# Side-chain replacements in a minibinder against an AsnC family regulator

The target is an AsnC family transcriptional regulator from Actinomycetes.

Target sequence: MSDRRPKKPQPAPVALDGTDLAILAALVEDGRMTNAALATRAGVAESTCAYRVRALMRSGVVESVRARLDLGALGRPIQAIIKVRLGSHNRDHVRSLYDKLVMVPGVLSVLHVGGDDDFLLHVAVPTPESLRDLILEHVTIYPVVRRTETQLVFEVREGRGVLP

Starting binder sequence: MKIIIDLEKSDDSKDEFNKLIAIQYKLMVALAKKFNADSASLTQEKNGVTLEIAKASTGESIKLVVEKSGDKIRITLTIDN

Predicted complex (target, then binder):
Amino acid sequence: MSDRRPKKPQPAPVALDGTDLAILAALVEDGRMTNAALATRAGVAESTCAYRVRALMRSGVVESVRARLDLGALGRPIQAIIKVRLGSHNRDHVRSLYDKLVMVPGVLSVLHVGGDDDFLLHVAVPTPESLRDLILEHVTIYPVVRRTETQLVFEVREGRGVLP
Amino acid sequence: MKIIIDLEKSDDSKDEFNKLIAIQYKLMVALAKKFNADSASLTQEKNGVTLEIAKASTGESIKLVVEKSGDKIRITLTIDN
């Protein structure tokens, strides 16, 4: 179970219609699409589109718009999944380690999972030596970490996502 | 094929074990590339590290286990075709 405490009450699920879904799909494809282009794509007037986009942003359905980086171009061609299994631990140990792991340079994301492992780290590093150093200096250095399993990632592709 | 190598007892066996662990990360990346593998993983525990490289299409695999027991280090290499 995630021990992550909500800082504010979570909003109710947002009711979305076909126009909203078309706008979201277009933004996922190109987050810098102009309102005019979005309106054309969704088949609505620009004023309607602007209102819908503002509402979607205010509701929090769109969490952020960000650049996606080519990791190989940044000199980080080696990707791996590091599975981390903790020994005897409690809620505070898990929270503390999670907060540290998300700050490690080279870590793209951290999943707190159920099952035999506790964390899955997706990392991108320049060299096998830097992979070793990341793991030894930031993961296995903690006594609560009983086992790690590092799997090389050979390819990453974006999935279809959740929009119709 | 299986090869077992036992290293002599040494006051520095912990340091030798740590050096062997460090090398495994380099071996994982290098062997995965040279072997054109579709599976490459390294499991690390306090007294053991296991490297597994495999190519499922051919059934070929390499497994390298380095274990520390007291002052002894055992290296086991298993190669399957």

Every structure and effect described here is computed by prediction rather than measured.

1. Engineered into the starting binder, our initial template, V29D, L42V and Q44S loosen predicted binding. In the binder's first helix, Val29 rests against the target's Ile78, Pro128 and Leu152, whereas Asp29 reaches only Pro128. In its second strand, positions 42 and 44 keep their backbone hydrogen bonds to target Thr150 and Thr148. A charge probably suits the nonpolar patch poorly, although the three replacements cannot be judged separately.

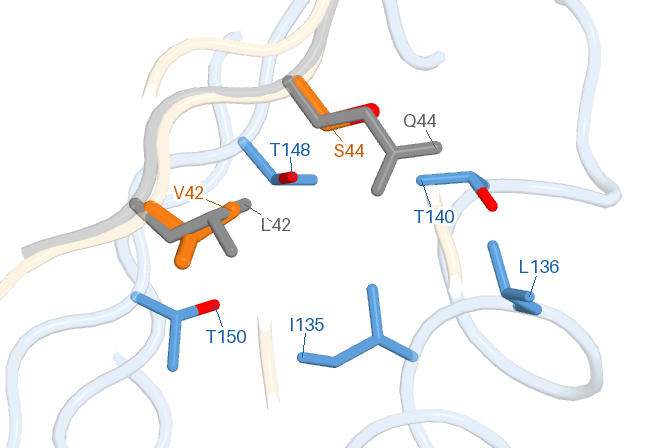
Q44S and L42V, with old side chains gray, new ones orange, and target residues including Thr148 and Thr150 blue. Each close-up shows one of several predicted models, with close polar atoms joined by dashes; the text goes by what most predictions agree on, which may be fewer bonds.

2. For the candidate with M28Q and Q44H, the modelled strength of binding shrinks. Binder Met28 packs from the helix against target Thr150 and Leu152, and glutamine trades the Thr150 packing for a hydrogen bond to that residue's backbone. His44 maintains the binder's strand pairing. The new polar bond may be a poor exchange for methionine's nonpolar contact.

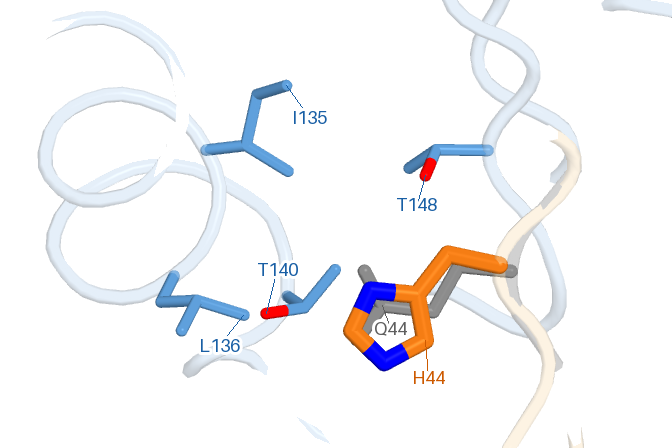
Q44H beside target Ile135, Leu136, Thr140 and Thr148.

3. We try M28I, V29I and Q44Y; binding drops sharply, per the model. On the binder, Ile29 keeps valine's partners and Tyr44 adds contact with target Thr140, but Ile28 fails to reach target Thr150. The branched or larger side chains may fit badly, though the contacts alone do not explain so large a loss.

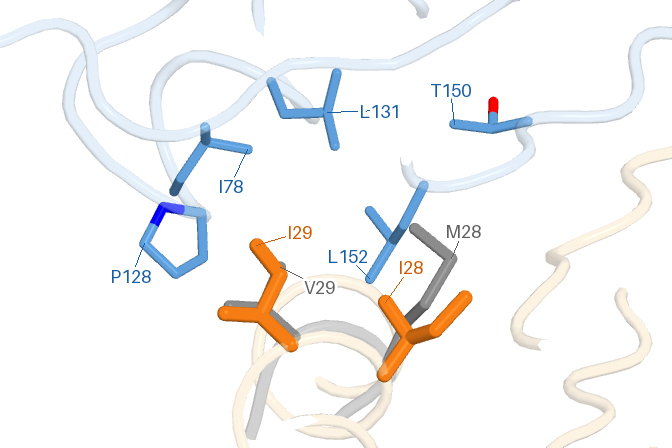
V29I and M28I with target Ile78, Pro128, Thr150 and Leu152.

4. Built into the template, D38E and L42K greatly weaken predicted binding. Binder position 38 only grazes target Phe154 with either acid. Lys42 retains the backbone bond to target Thr150, but binder Met28 loses its packing there. Since the bond survives, leucine's nonpolar side chain may have another job, perhaps supporting Met28.

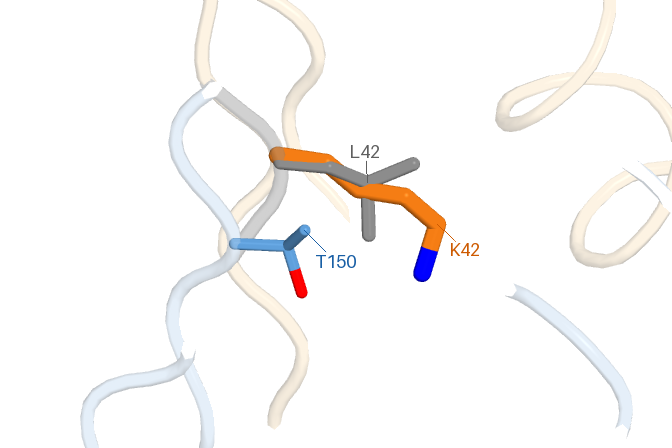
L42K opposite target Thr150.

5. For the K26E and Q44H candidate, computed binding strength persists at about the same level. Binder Lys26 forms a salt bridge with target Glu129. Glu26 bridges to target Arg132 instead and leans on Pro128, but lies near the like charge of Glu129. Binder His44 picks up target Thr140. Gains and costs may cancel, and the template stays unchanged.

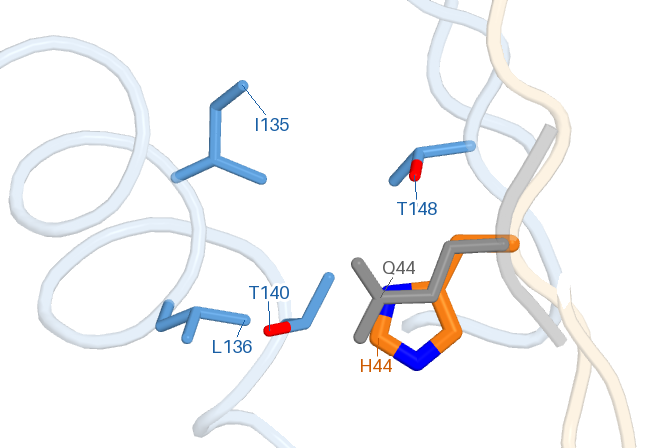
Q44H among target Ile135, Leu136, Thr140 and Thr148.

6. We test K26A, A40L and L42R; predicted binding falls steeply. The candidate cannot be placed reliably on the target, so its contacts are unknown. In the template, Lys26 pairs with target Glu129, while Ala40 and Leu42 make backbone bonds to target Leu152 and Thr150. Alanine cannot form the salt bridge, and added bulk and charge might disturb the paired strands.

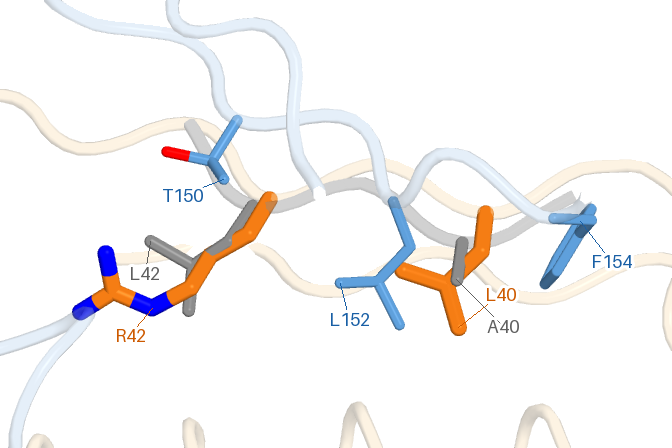
A40L and L42R with target Thr150, Leu152 and Phe154.

7. Introduced into the template, A32L and A40R loosen modelled binding severely. Again, no trustworthy bound arrangement emerges. The binder's Ala32 and Ala40 ordinarily nestle against target Phe154 and Leu152, respectively, and this nonpolar end of the site may lack room for long side chains.

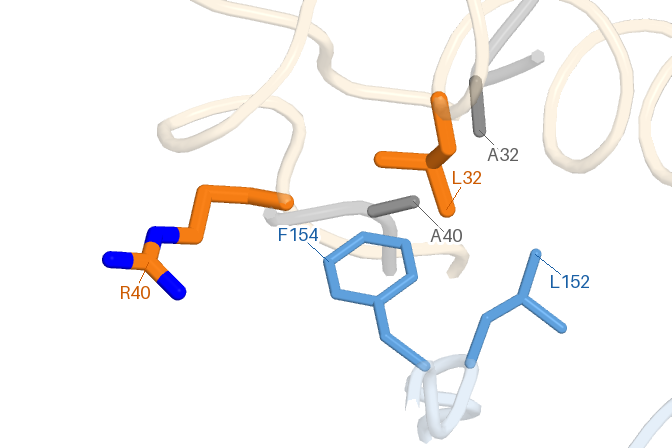
A40R and A32L with target Leu152 and Phe154.

8. With A32V and E45Q, the expected strength of binding declines. Binder Val32 touches target Leu152 as well as Phe154, while binder Met28 slips off target Thr150. On the binder's strand, neutral Gln45 still lies against target Arg147 but gives up glutamate's salt bridge. Either loss could contribute.

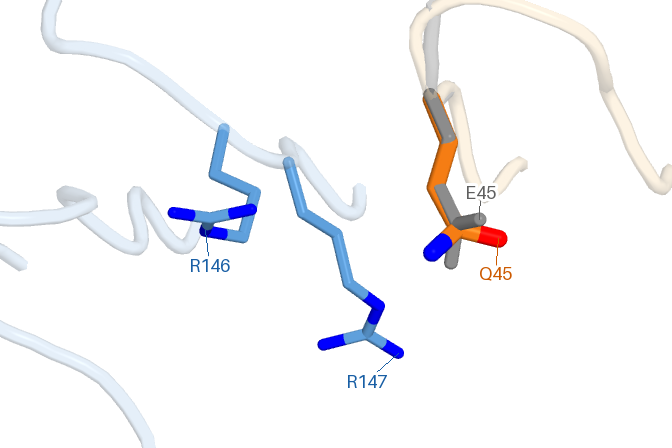
E45Q beside target Arg146 and Arg147.

9. We try S41L and T43M; binding drops, according to the prediction. These binder strand positions keep their respective target partners, Gln151 and Arg147, so the longer side chains find nothing new. Binder Met28 again loses target Thr150, suggesting that the extra bulk shifts the fit.

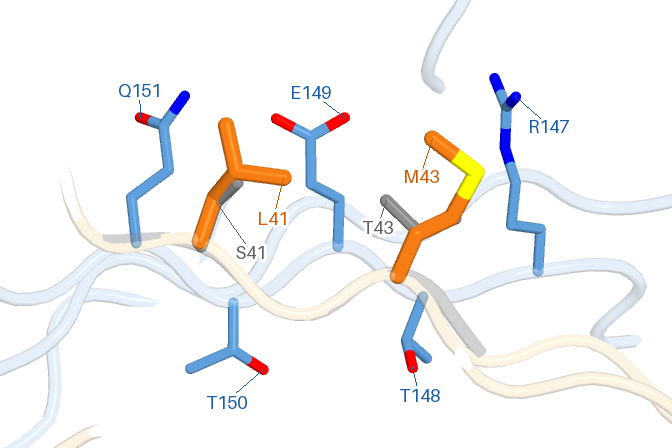
S41L and T43M along target residues Arg147 to Gln151.

10. Engineered into the template, A30R and T43V tighten predicted binding. Binder Ala30 has no lasting target contact, but arginine reaches from the helix to form a salt bridge with target Glu129. Binder Val43, a good strand former, keeps threonine's contact with target Arg147 and adds Glu149. Binder Gln44 also settles against target Thr140. Either replacement could be responsible, and both enter the template.

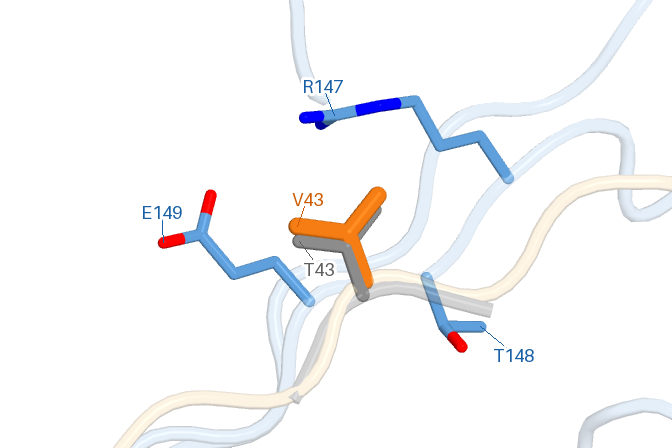
T43V with target Arg147, Thr148 and Glu149.

11. For the S41N and L42Y candidate, modelled binding strength shrinks greatly against the new template. Binder position 41 leaves target Gln151 to hydrogen-bond with Glu149, and Tyr42 keeps the backbone bond to target Thr150. The binder's helix, however, loses contacts: Lys26 with target Pro128, Met28 with Thr150, and Arg30's salt bridge with Glu129. A bulky ring on the strand may displace the helix.

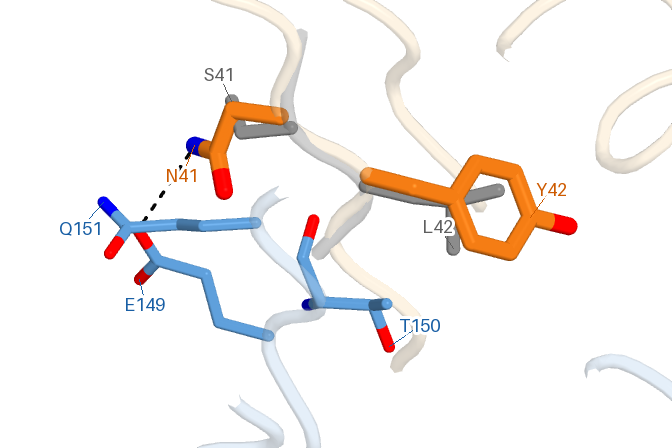
S41N and L42Y opposite target Glu149, Thr150 and Gln151.

12. We test I21L with L42Y; computed binding drops sharply. Binder Ile21 only brushes target Leu136, and leucine makes no consistent contact. Tyr42 again holds its backbone bond, while binder Met28 loses target Thr150, Arg30 its salt bridge, and Gln44 its contact with target Thr140. Similar damage in two candidates points toward their shared tyrosine, although it is never tested alone.

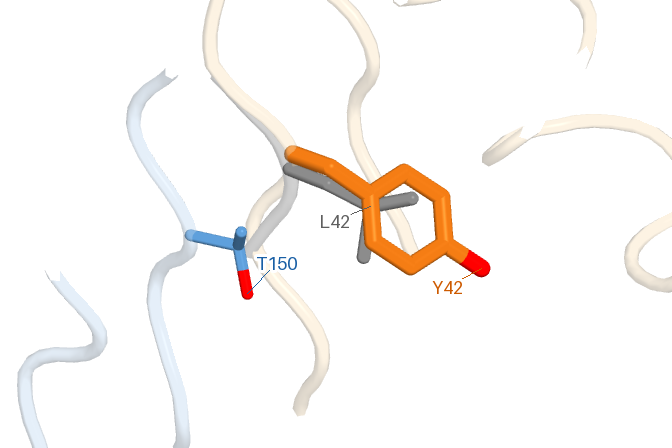
L42Y beside target Thr150.

13. Placed in the template, N18L and A22G strengthen predicted binding. Binder position 18 has no stable target contact before or after. Binder Ala22 rests on target Arg132, whereas glycine only skims Arg132 and Leu136. Further along the helix, Arg30 gains contact with target Pro128. Removing a methyl group might let the helix settle closer, but the contacts offer no clear explanation. Both replacements are carried forward.

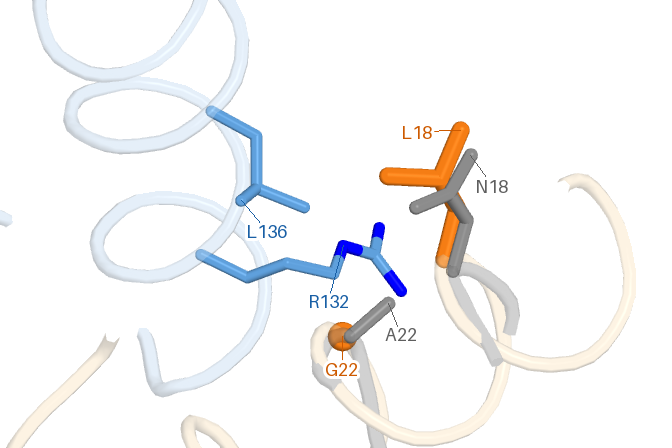
A22G and N18L with target Arg132 and Leu136.

14. With A40T and Q44D, the computed strength of binding diminishes. Binder Thr40 adds contact with target Phe154 and hydrogen-bonds to the backbone of Leu152, but alanine's backbone-to-backbone pairing is gone. Binder Asp44 stays bonded to target Thr148 yet loses glutamine's contact with Thr140. Both changes plausibly weaken the strand's hold.

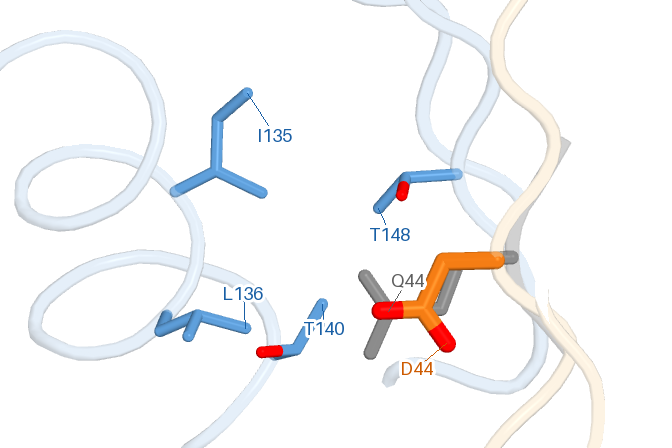
Q44D near target Ile135, Leu136, Thr140 and Thr148.

15. We try K26E, S41V and V49G; binding rises, per the model. In this template, Lys26 has no salt bridge and sits near the like charge of target Arg132. Glutamate turns that encounter into a salt bridge, though it remains close to target Glu129. Binder Val41 covers target Glu149 as well as serine's partner Gln151, while position 49, on the binder's third strand, makes no regular contact either way. K26E also appears in candidate 5, which brings no gain, so the difference may lie in its companions or in binder Arg30 now offsetting Glu129. All three replacements join the template.

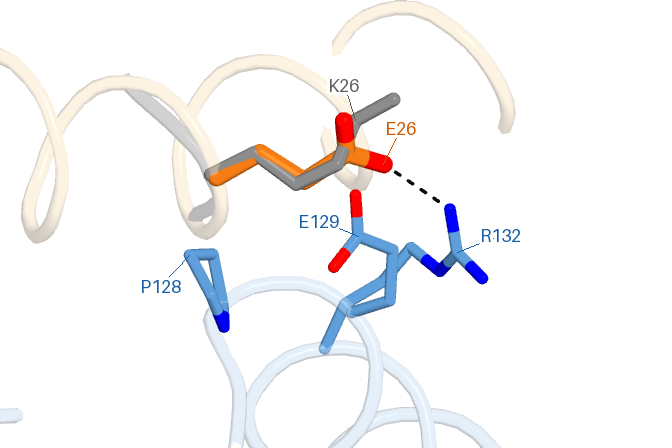
K26E with target Pro128, Glu129 and Arg132.

16. Built into the template, E26Y, D38T and A40V greatly loosen predicted binding. Binder Tyr26 keeps only target Pro128, giving up the Arg132 salt bridge, and binder Arg30 loses its own bridge to target Glu129. On the binder's strand, position 38 still hardly meets target Phe154, while Val40 gains contact with it. Losing both charge pairs is a plausible cause, though crowding at position 40 may contribute.

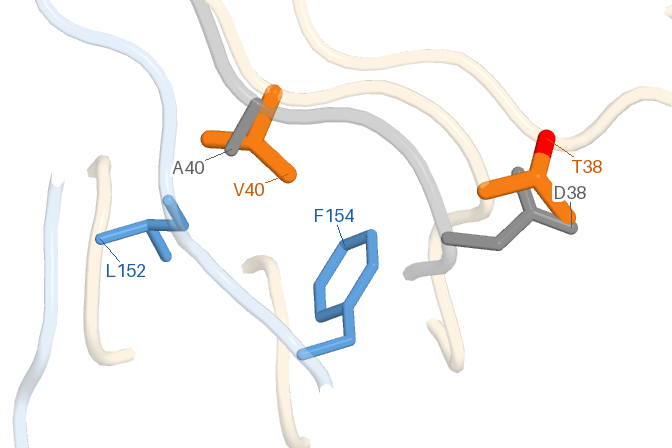
A40V and D38T beside target Leu152 and Phe154.

The best design is candidate 15, which carries N18L, A22G, K26E, A30R, S41V, T43V and V49G. It is predicted to bind far better than the starting binder, with a confidently modelled interface.

Final binder sequence: MKIIIDLEKSDDSKDEFLKLIGIQYELMVRLAKKFNADSAVLVQEKNGGTLEIAKASTGESIKLVVEKSGDKIRITLTIDN

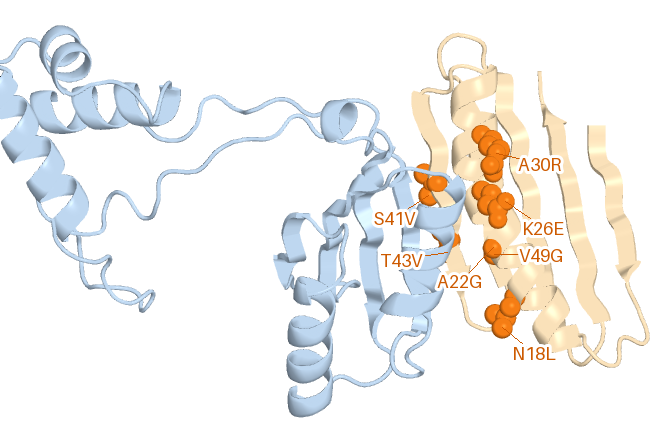
The final complex, with the target pale blue, the binder pale orange, and side chains that differ from the start as orange spheres.

Against this target, the predictions favor a binder strand whose positions 40, 42 and 44 pair through the backbone with target Leu152, Thr150 and Thr148. They prefer small Ala40, nonpolar Leu42, and a residue at 44 long enough to reach target Thr140, such as glutamine. Compact valines at binder positions 41 and 43 cover the target's strand, and Glu45 meets target Arg147.

On the binder's helix, they favor Tyr25 against target Arg132, Ile135 and Thr150, flexible Met28 against Thr150 and Leu152, and nonpolar Val29 against Ile78 and Pro128. Acidic Glu26 and basic Arg30 complement the target's Arg132 and Glu129. Candidates fare worse in the model when they enlarge binder position 32 or 40, put a charge or an aromatic ring at 42, replace Met28 or Val29, or neutralize Glu26 or Glu45. Because the replacements always come in groups, each single-position preference remains an inference.